# Side-chain substitutions in a minibinder against acyl carrier protein

The target is an acyl carrier protein from Cyanophyceae, a member of the family that carries growing acyl chains during fatty acid synthesis. Its site is mostly helical, with small hydrophobic patches set among serines and acidic residues.

Target sequence: MESQSSQVMVSTNSETNQPDLESSSHLQLTAAEIQEWIVSYLADLLEIESEDVNVTIPFDRYGLDSSVAVGMTGDLEDWMGKKLDPTLLYDYPTIETLAKHLAEVP

Starting binder, 94 residues: SYVDDMTDAQKERLFDLLARDGLENIVRSVRRYNSAKQIRNHIRYFKVLLRYYIRVGDYRKAREARRFLRAFRILLRERIAKDARRRGLSGANQ

Here is the predicted structure of the unmutated complex.
């Protein structure tokens, strides 16, 4: 019996801005993958190009307050398939540091 | 579910994070940036925080959590109505 889960998804729900990347079989997401997700999310939110998103500056320098950042973590936890503590933004306030930290937690 | 999984310390940090910017600033930001789904998540968080602060007897923070909760419910209605108009869907009318 080979992979039998083909009835799960037909990619019909791609109208929103969340990536269609379902948990890649629940192997550990890398910091690069997480960083790319956050970059794409913020680029779409701010209506700028992904290449213009600076991963080394704090989220609040984009004019994004706690409600926006917490909102993002809610979408991020849905994508990662695990519960995220949004107060990590106090400790990891840039895309780069947050993504690196999230890749390290089990 | 996450509702009962947060520790008391995590609830305190979450309240501090969401409340530090002040209700007026948060309302302005949420109206501009947050999706309806994200506003529902905020409502869920403030319901948990309200229940927590009532349970531990911090009625000042409970009252503030209730003020945020009321504001987010209004913002949710606004966002839902705006989304319906932008998509041309008449679902909100039916």
């Amino acid at each position: 019996m080979e992979s039998q889960s083909s009835q799960v998804m037909v990619s019909t729900n791609s109208e929103t801005n969340q990536p269609d990347l379902e948990s890649s079989s629940h192997l550990q997401l890398t910091a690069a993958e997480i960083q790319e997700w956050i970059v794409s999310y913020l680029a779409d939110l701010l209506e700028i190009e992904s290449e213009d998103v600076n991963v080394t500056i704090p989220f609040d320098r984009y004019g994004l307050d706690s409600s926006v950042a917490v909102g993002m973590t809610g979408d991020l936890e849905d994508w990662m398939g695990k519960k995220l503590d949004p107060t990590l933004l106090y400790d990891y306030p840039t895309i780069e540091t947050l993504a690196k930290h999230l890749a390290e937690v089990p | 579910s996450y509702v009962d999984d947060m520790t008391d310390a995590q609830k305190e940090r979450l309240f501090d994070l969401l409340a530090r910017d002040g209700l007026e600033n948060i309302v302005r930001s949420v109206r501009r940036y947050n999706s309806a789904k994200q506003i529902r998540n905020h409502i869920r968080y403030f319901k948990v925080l309200l229940r927590y602060y009532i349970r531990v007897g911090d009625y000042r923070k409970a009252r503030e959590a209730r003020r945020f909760l009321r504001a987010f419910r209004i913002l949710l209605r606004e966002r839902i109505a705006k989304d319906a108009r932008r998509r041309g869907l008449s679902g909100a009318n039916q």

Binder helix 1 lies against target Ser66, Val70, Thr87 and Tyr90. Helix 2 meets target Leu45, Asp65 and Val68, while helix 3 extends over target Val70, Asp75 and Asp78.

All structures and outcomes here reflect a computational prediction of the interface, and none is a laboratory measurement. Each candidate is made from, and compared with, the best design so far, called the parent. Substitutions always refer to the binder.

## 1. R13Y

R13Y, in helix 1, is predicted to diminish binding. The parent's arginine rests against target Thr87 and Tyr90, hydrogen-bonds to the Thr87 backbone and forms a salt bridge with Asp91. The candidate cannot be placed reliably on the target, so the cause must be inferred: a neutral ring cannot replace the charge pair.

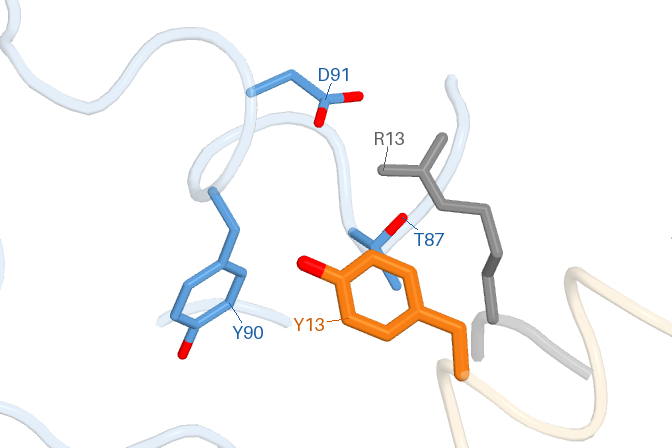
R13Y beside target Thr87, Tyr90 and Asp91, with the old side chain gray, the new one orange and target residues blue. The close-ups each come from a single predicted structure, whose polar contacts are dashed; the text follows the consensus of the predictions, so the two can differ.

## 2. L17Q

Predicted binding is essentially unchanged by L17Q, and the parent stays. This helix 1 leucine contacts target Ser66, Val70 and Tyr90, with backbone hydrogen bonds to Ser66 and Tyr90. Glutamine keeps only the Tyr90 packing, although a new salt bridge between binder Asp5 and target Lys83 may compensate.

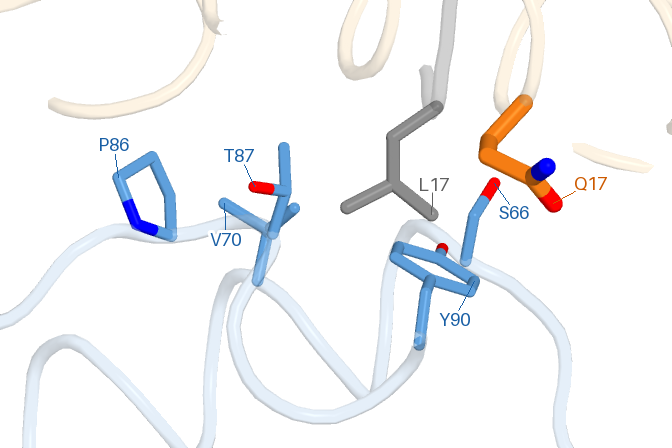
L17Q with target Ser66, Val70, Pro86, Thr87 and Tyr90.

## 3. H42S

In helix 3, H42S is predicted to boost binding, and it is carried forward. Histidine lies against target Ser67 and Val70 and hydrogen-bonds to the Ser67 backbone, whereas serine only grazes Val70. Binder Leu17 also loses its backbone hydrogen bonds. Meanwhile, binder Tyr2 gains contacts with target Glu77 and Leu84, and binder Asp5 pairs with target Lys83. Removing the bulky ring may let the binder settle with its N-terminus engaged.

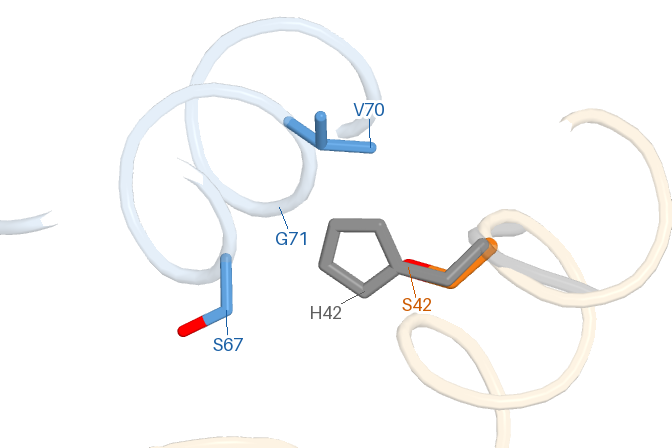
H42S with target Ser67, Val70 and Gly71.

## 4. Y2N

The N-terminal loop substitution Y2N is predicted to diminish binding. Tyrosine lies along target Leu84, Asp85 and Pro86, hydrogen-bonding to Asp85 and, through its own backbone, to Glu77. No dependable arrangement emerges for the candidate, but asparagine is probably too small to cover this stretch.

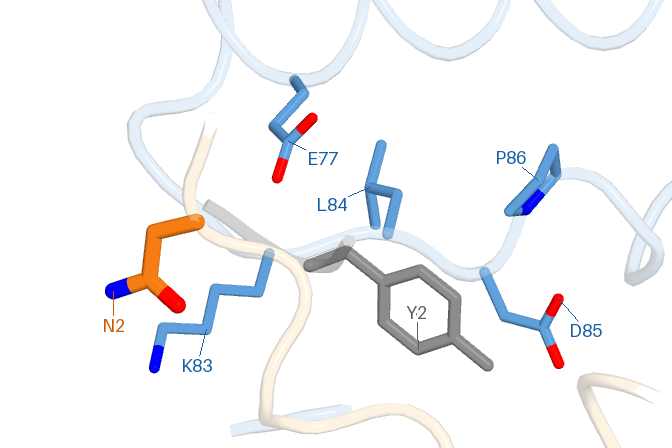
Y2N laid onto the parent's pose, with target Glu77, Lys83, Leu84, Asp85 and Pro86.

## 5. D21K

Reversing a helix 1 charge with D21K diminishes predicted binding. Aspartate sits against target Asp65 and hydrogen-bonds to the side chain and backbone of Ser66. Lysine might seem suited to an acidic neighbor, yet its side chain cannot accept hydrogen bonds, which may matter more here. The candidate's placement is too uncertain to confirm this.

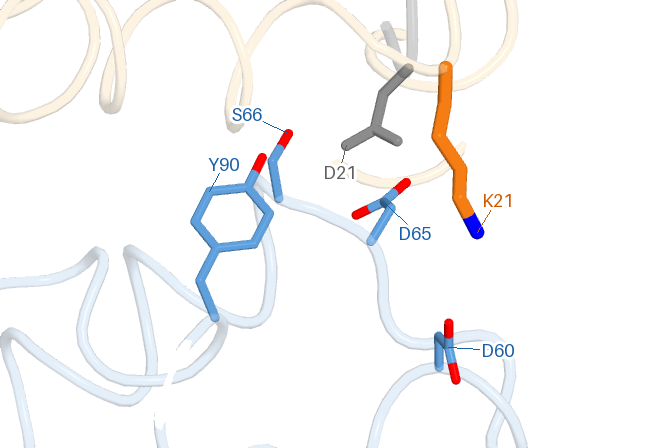
D21K with target Asp60, Asp65, Ser66 and Tyr90.

## 6. L14T

L14T is predicted to diminish binding sharply. The leucine, in helix 1, rests on target Thr87, and with threonine the complex has no trustworthy geometry. That modest contact hardly explains so large an effect. A shorter, β-branched residue may also destabilize the helix or its packing within the binder.

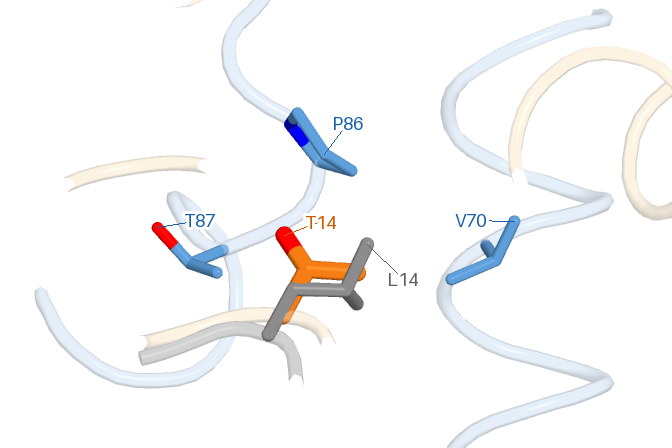
L14T with target Val70, Pro86 and Thr87.

## 7. R13T

With R13T, predicted binding is greatly diminished. The parent's arginine contacts target Thr87 and pairs with Asp91, while the candidate's binding mode is unresolved. Like tyrosine, threonine lacks the positive charge. It also offers much less reach and packing surface, which could account for the heavier penalty.

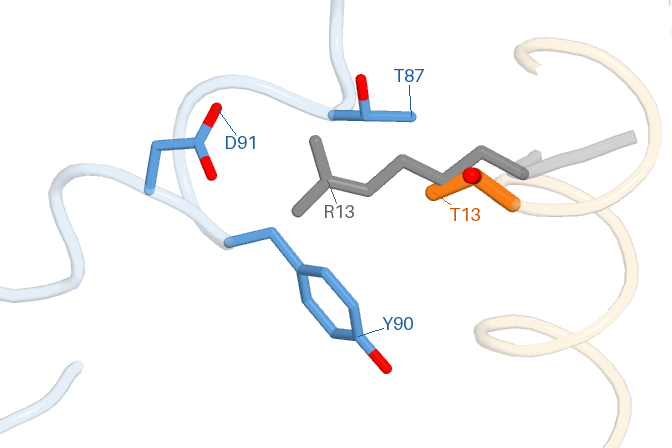
R13T with target Thr87, Tyr90 and Asp91.

## 8. L18F

L18F, in helix 1, is predicted to boost binding substantially, and this candidate becomes the parent. Leucine only brushes target Ser66, whereas phenylalanine spreads across Ser66, Ser67 and Val70. The ring appears to fill space left open over these small side chains. Additional contacts form between binder Asp5, Leu17 and Ile26 and target Lys83, Ser66 and Asp65, respectively.

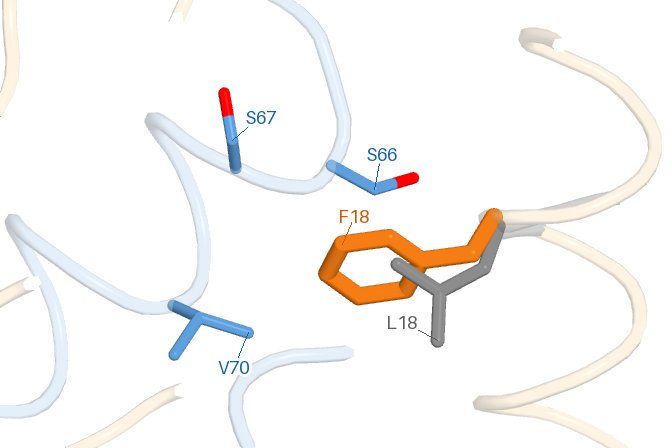
L18F with target Ser66, Ser67 and Val70.

## 9. Y2N

Applied to the Phe18 parent, Y2N is again predicted to diminish binding. Asparagine touches target Lys83 but gives up tyrosine's contacts with Glu77, Leu84, Asp85 and Pro86. Binder Lys37 also loses its salt bridge to target Asp75. A new hydrogen bond from binder Gln10 to target Asp85 is apparently insufficient compensation.

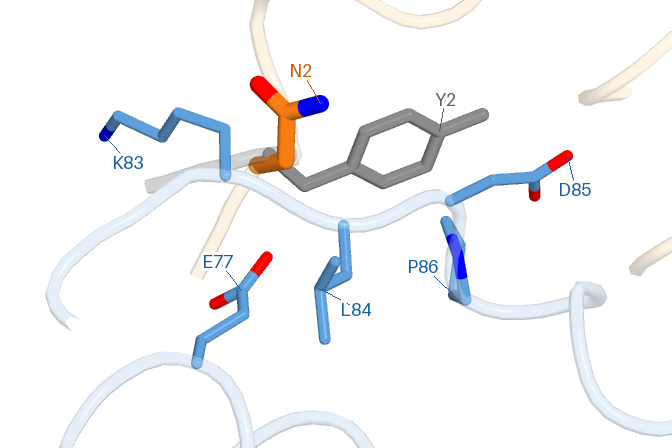
Y2N with target Glu77, Lys83, Leu84, Asp85 and Pro86.

## 10. Y33M

Binding is predicted to diminish with Y33M, in helix 2. Both side chains contact target Leu45 and Val68, so the immediate partners do not explain the result. Hydrogen bonds shift elsewhere: binder Asn41 gains one to the backbone of target Val70, while binder Leu17 and Gln38 lose theirs to target Ser66 and Gly71. The rigid ring may seat the helices better than flexible methionine.

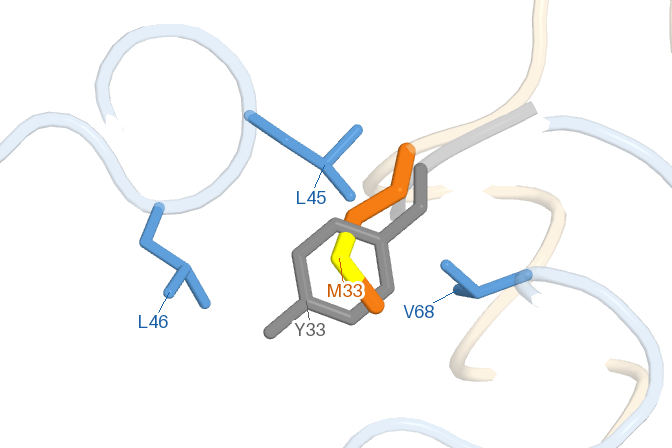
Y33M with target Leu45, Leu46 and Val68.

## 11. F18D

F18D is predicted to diminish binding severely. The binder adopts a different orientation, in which aspartate contacts target Asp65 and hydrogen-bonds to Ser66 and Tyr90. The ring's packing against target Ser67 and Val70 is gone. The new polar bonds probably cannot repay that loss and the cost of bringing a carboxylate to an acidic surface.

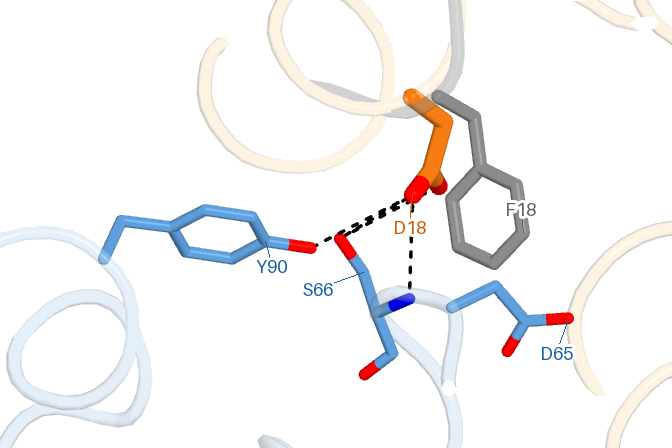
F18D with target Asp65, Ser66 and Tyr90, the old binder laid onto the new pose.

## 12. D5L

D5L, in the N-terminal loop, leaves predicted binding about level and is not retained. Aspartate forms a salt bridge with target Lys83, and leucine keeps contact with that lysine without the charge pair. The bridge therefore seems to contribute little, as is common when water competes for the charges.

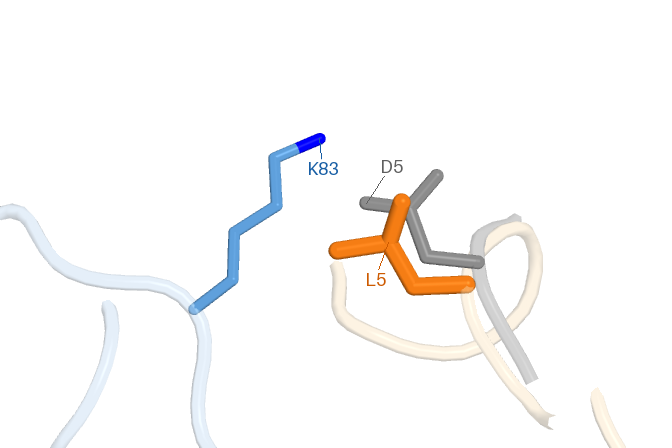
D5L with target Lys83.

## 13. K37R

The helix 3 substitution K37R has no appreciable effect on predicted binding, so lysine remains. Either residue forms salt bridges with target Asp75 and Asp78. This acidic patch seems equally well served by an amine or a guanidinium group.

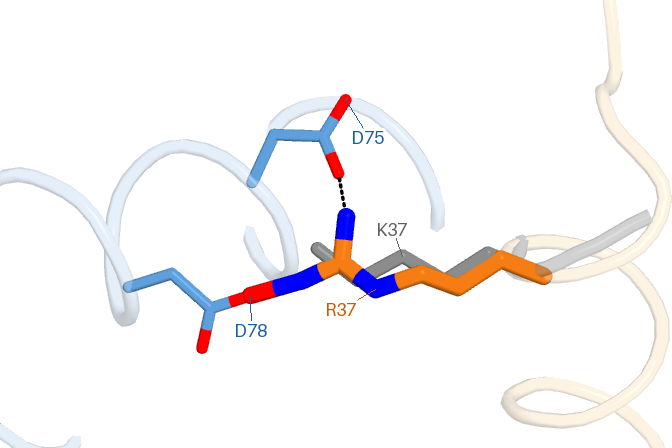
K37R with target Asp75 and Asp78.

## 14. Y2L

Y2L is predicted to diminish binding. Leucine scarcely reaches target Lys83 and loses tyrosine's contacts with Glu77 and Leu84 through Pro86. As with asparagine, binder Gln10 engages target Asp85 while binder Lys37 releases target Asp75. Since neither a polar nor an aliphatic replacement suffices, the position probably benefits from tyrosine's ring, its hydroxyl or both.

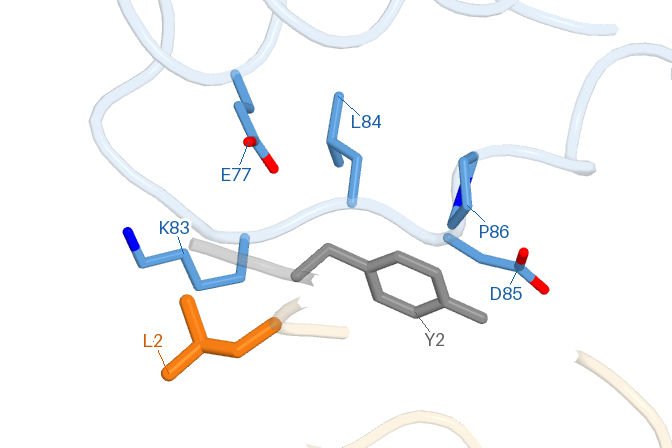
Y2L with target Glu77, Lys83, Leu84, Asp85 and Pro86.

## 15. N34L

Predicted binding holds steady with N34L, between helices 2 and 3, and the parent is kept. Asparagine's hydrogen bond to the backbone of target Ser67 gives way to leucine packing against Ser67 and Val68. Binder Leu17, Phe18 and Ile26 each lose some contact nearby, which may cancel any gain.

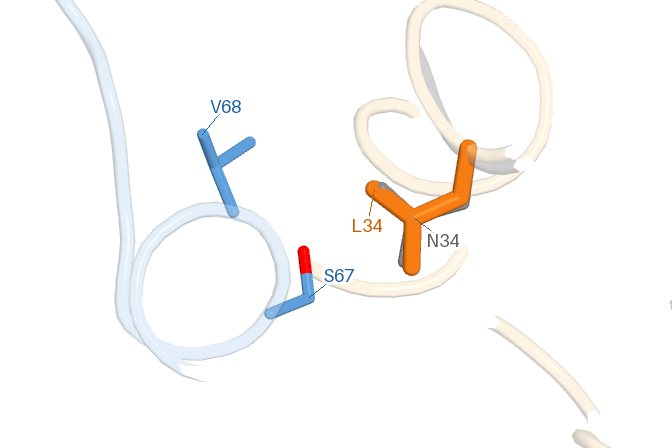
N34L with target Ser67 and Val68, the old binder laid onto the new pose.

## 16. Q10I

Q10I, in helix 1, is predicted to be roughly neutral and is not carried forward. Glutamine makes only glancing contact with target Asp85, and isoleucine merely skims Asp85 and Thr87. The position seems too peripheral for added hydrophobicity to help.

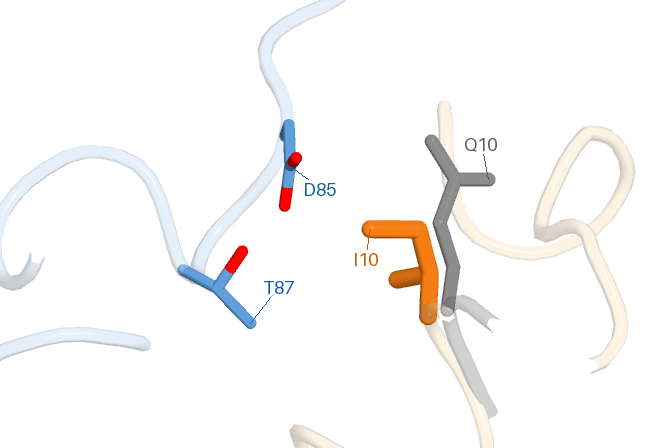
Q10I with target Asp85 and Thr87.

## 17. N41L

N41L is predicted to boost binding, giving a new parent. This helix 3 asparagine hardly meets target Val70 and Gly74, whereas leucine packs against Val70, a plausible hydrophobic match. Other gains may contribute: binder Tyr33 extends to target Leu46 and Leu64, and binder Ser1 hydrogen-bonds to target Glu77.

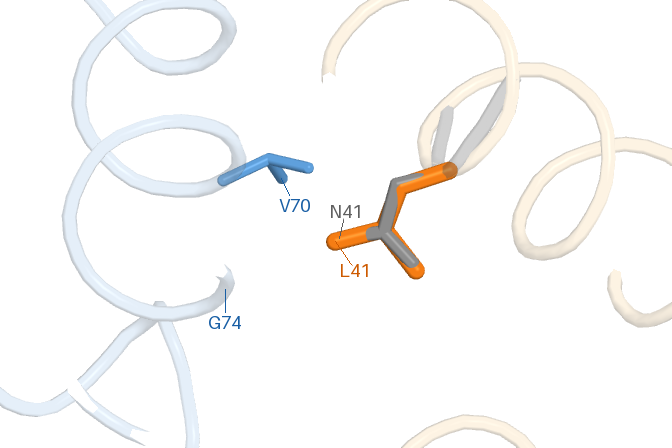
N41L with target Val70 and Gly74.

## 18. F18L

The reversion F18L is predicted to diminish binding. Leucine retains contact with target Ser66 but not with Ser67 or Val70, and binder Ser1, Leu17 and Ile26 also lose contacts. The larger ring thus appears to matter even with binder Leu41 resting against target Val70.

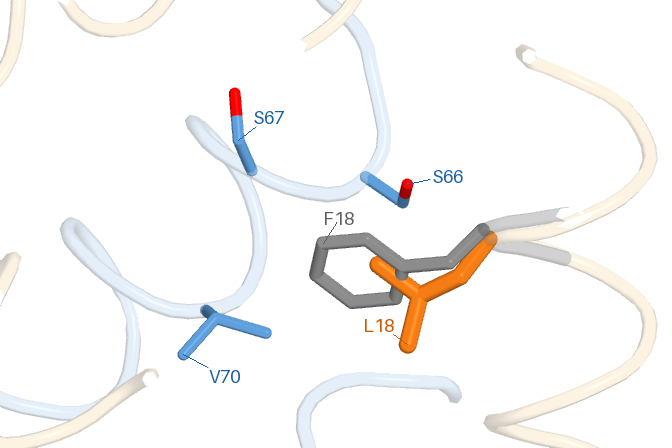
F18L with target Ser66, Ser67 and Val70.

## 19. L17I

L17I makes little difference to predicted binding, and leucine is kept. Isoleucine packs against target Ser66 and Tyr90, giving up leucine's Thr87 contact and backbone hydrogen bond to Ser66. Leucine, glutamine and isoleucine all reach target Tyr90, which may be enough at this position.

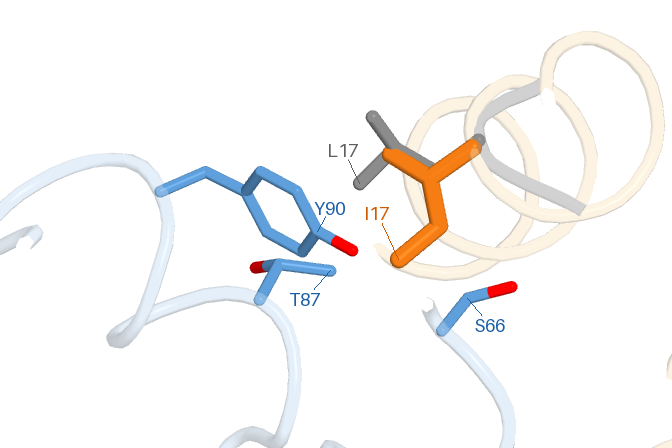
L17I with target Ser66, Thr87 and Tyr90.

## The final design and the target's preferences

The best design in the series carries L18F/N41L/H42S. It is predicted to bind far better than the starting binder, and its interface is modelled with confidence.

Final sequence: SYVDDMTDAQKERLFDLFARDGLENIVRSVRRYNSAKQIRLSIRYFKVLLRYYIRVGDYRKAREARRFLRAFRILLRERIAKDARRRGLSGANQ

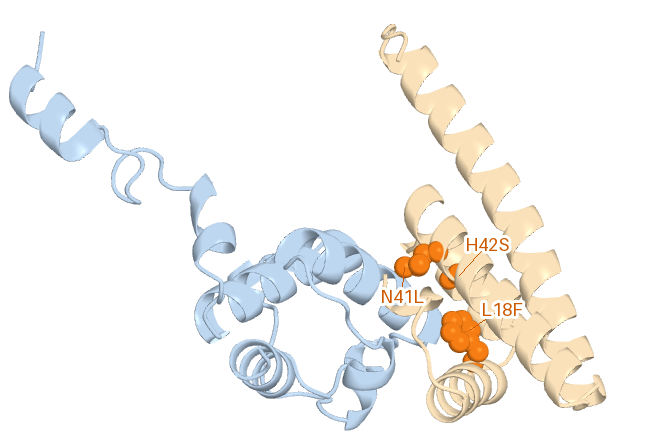
The final complex, with the target pale blue, the binder pale orange and the side chains that differ from the start as orange spheres.

The predictions favor hydrophobic coverage around target Ser66, Ser67 and Val70, supplied by an aromatic ring at binder position 18 and leucine at 41, with a small serine at 42. They also favor tyrosine at binder position 2, along target Leu84 through Pro86, and at 33, against target Leu45 and Val68. Leucine suits binder position 14, beside target Thr87.

The favored polar contacts are binder Arg13 paired with target Asp91 and binder Asp21 hydrogen-bonded to target Ser66. Either lysine or arginine serves at binder position 37, and positions 5, 10, 17 and 34 tolerate the replacements tried.

The predictions weigh most heavily against aspartate at binder position 18 and threonine at 13 or 14. They also disfavor lysine at 21, despite the acidic surroundings, and loss of the ring at 2, 18 or 33.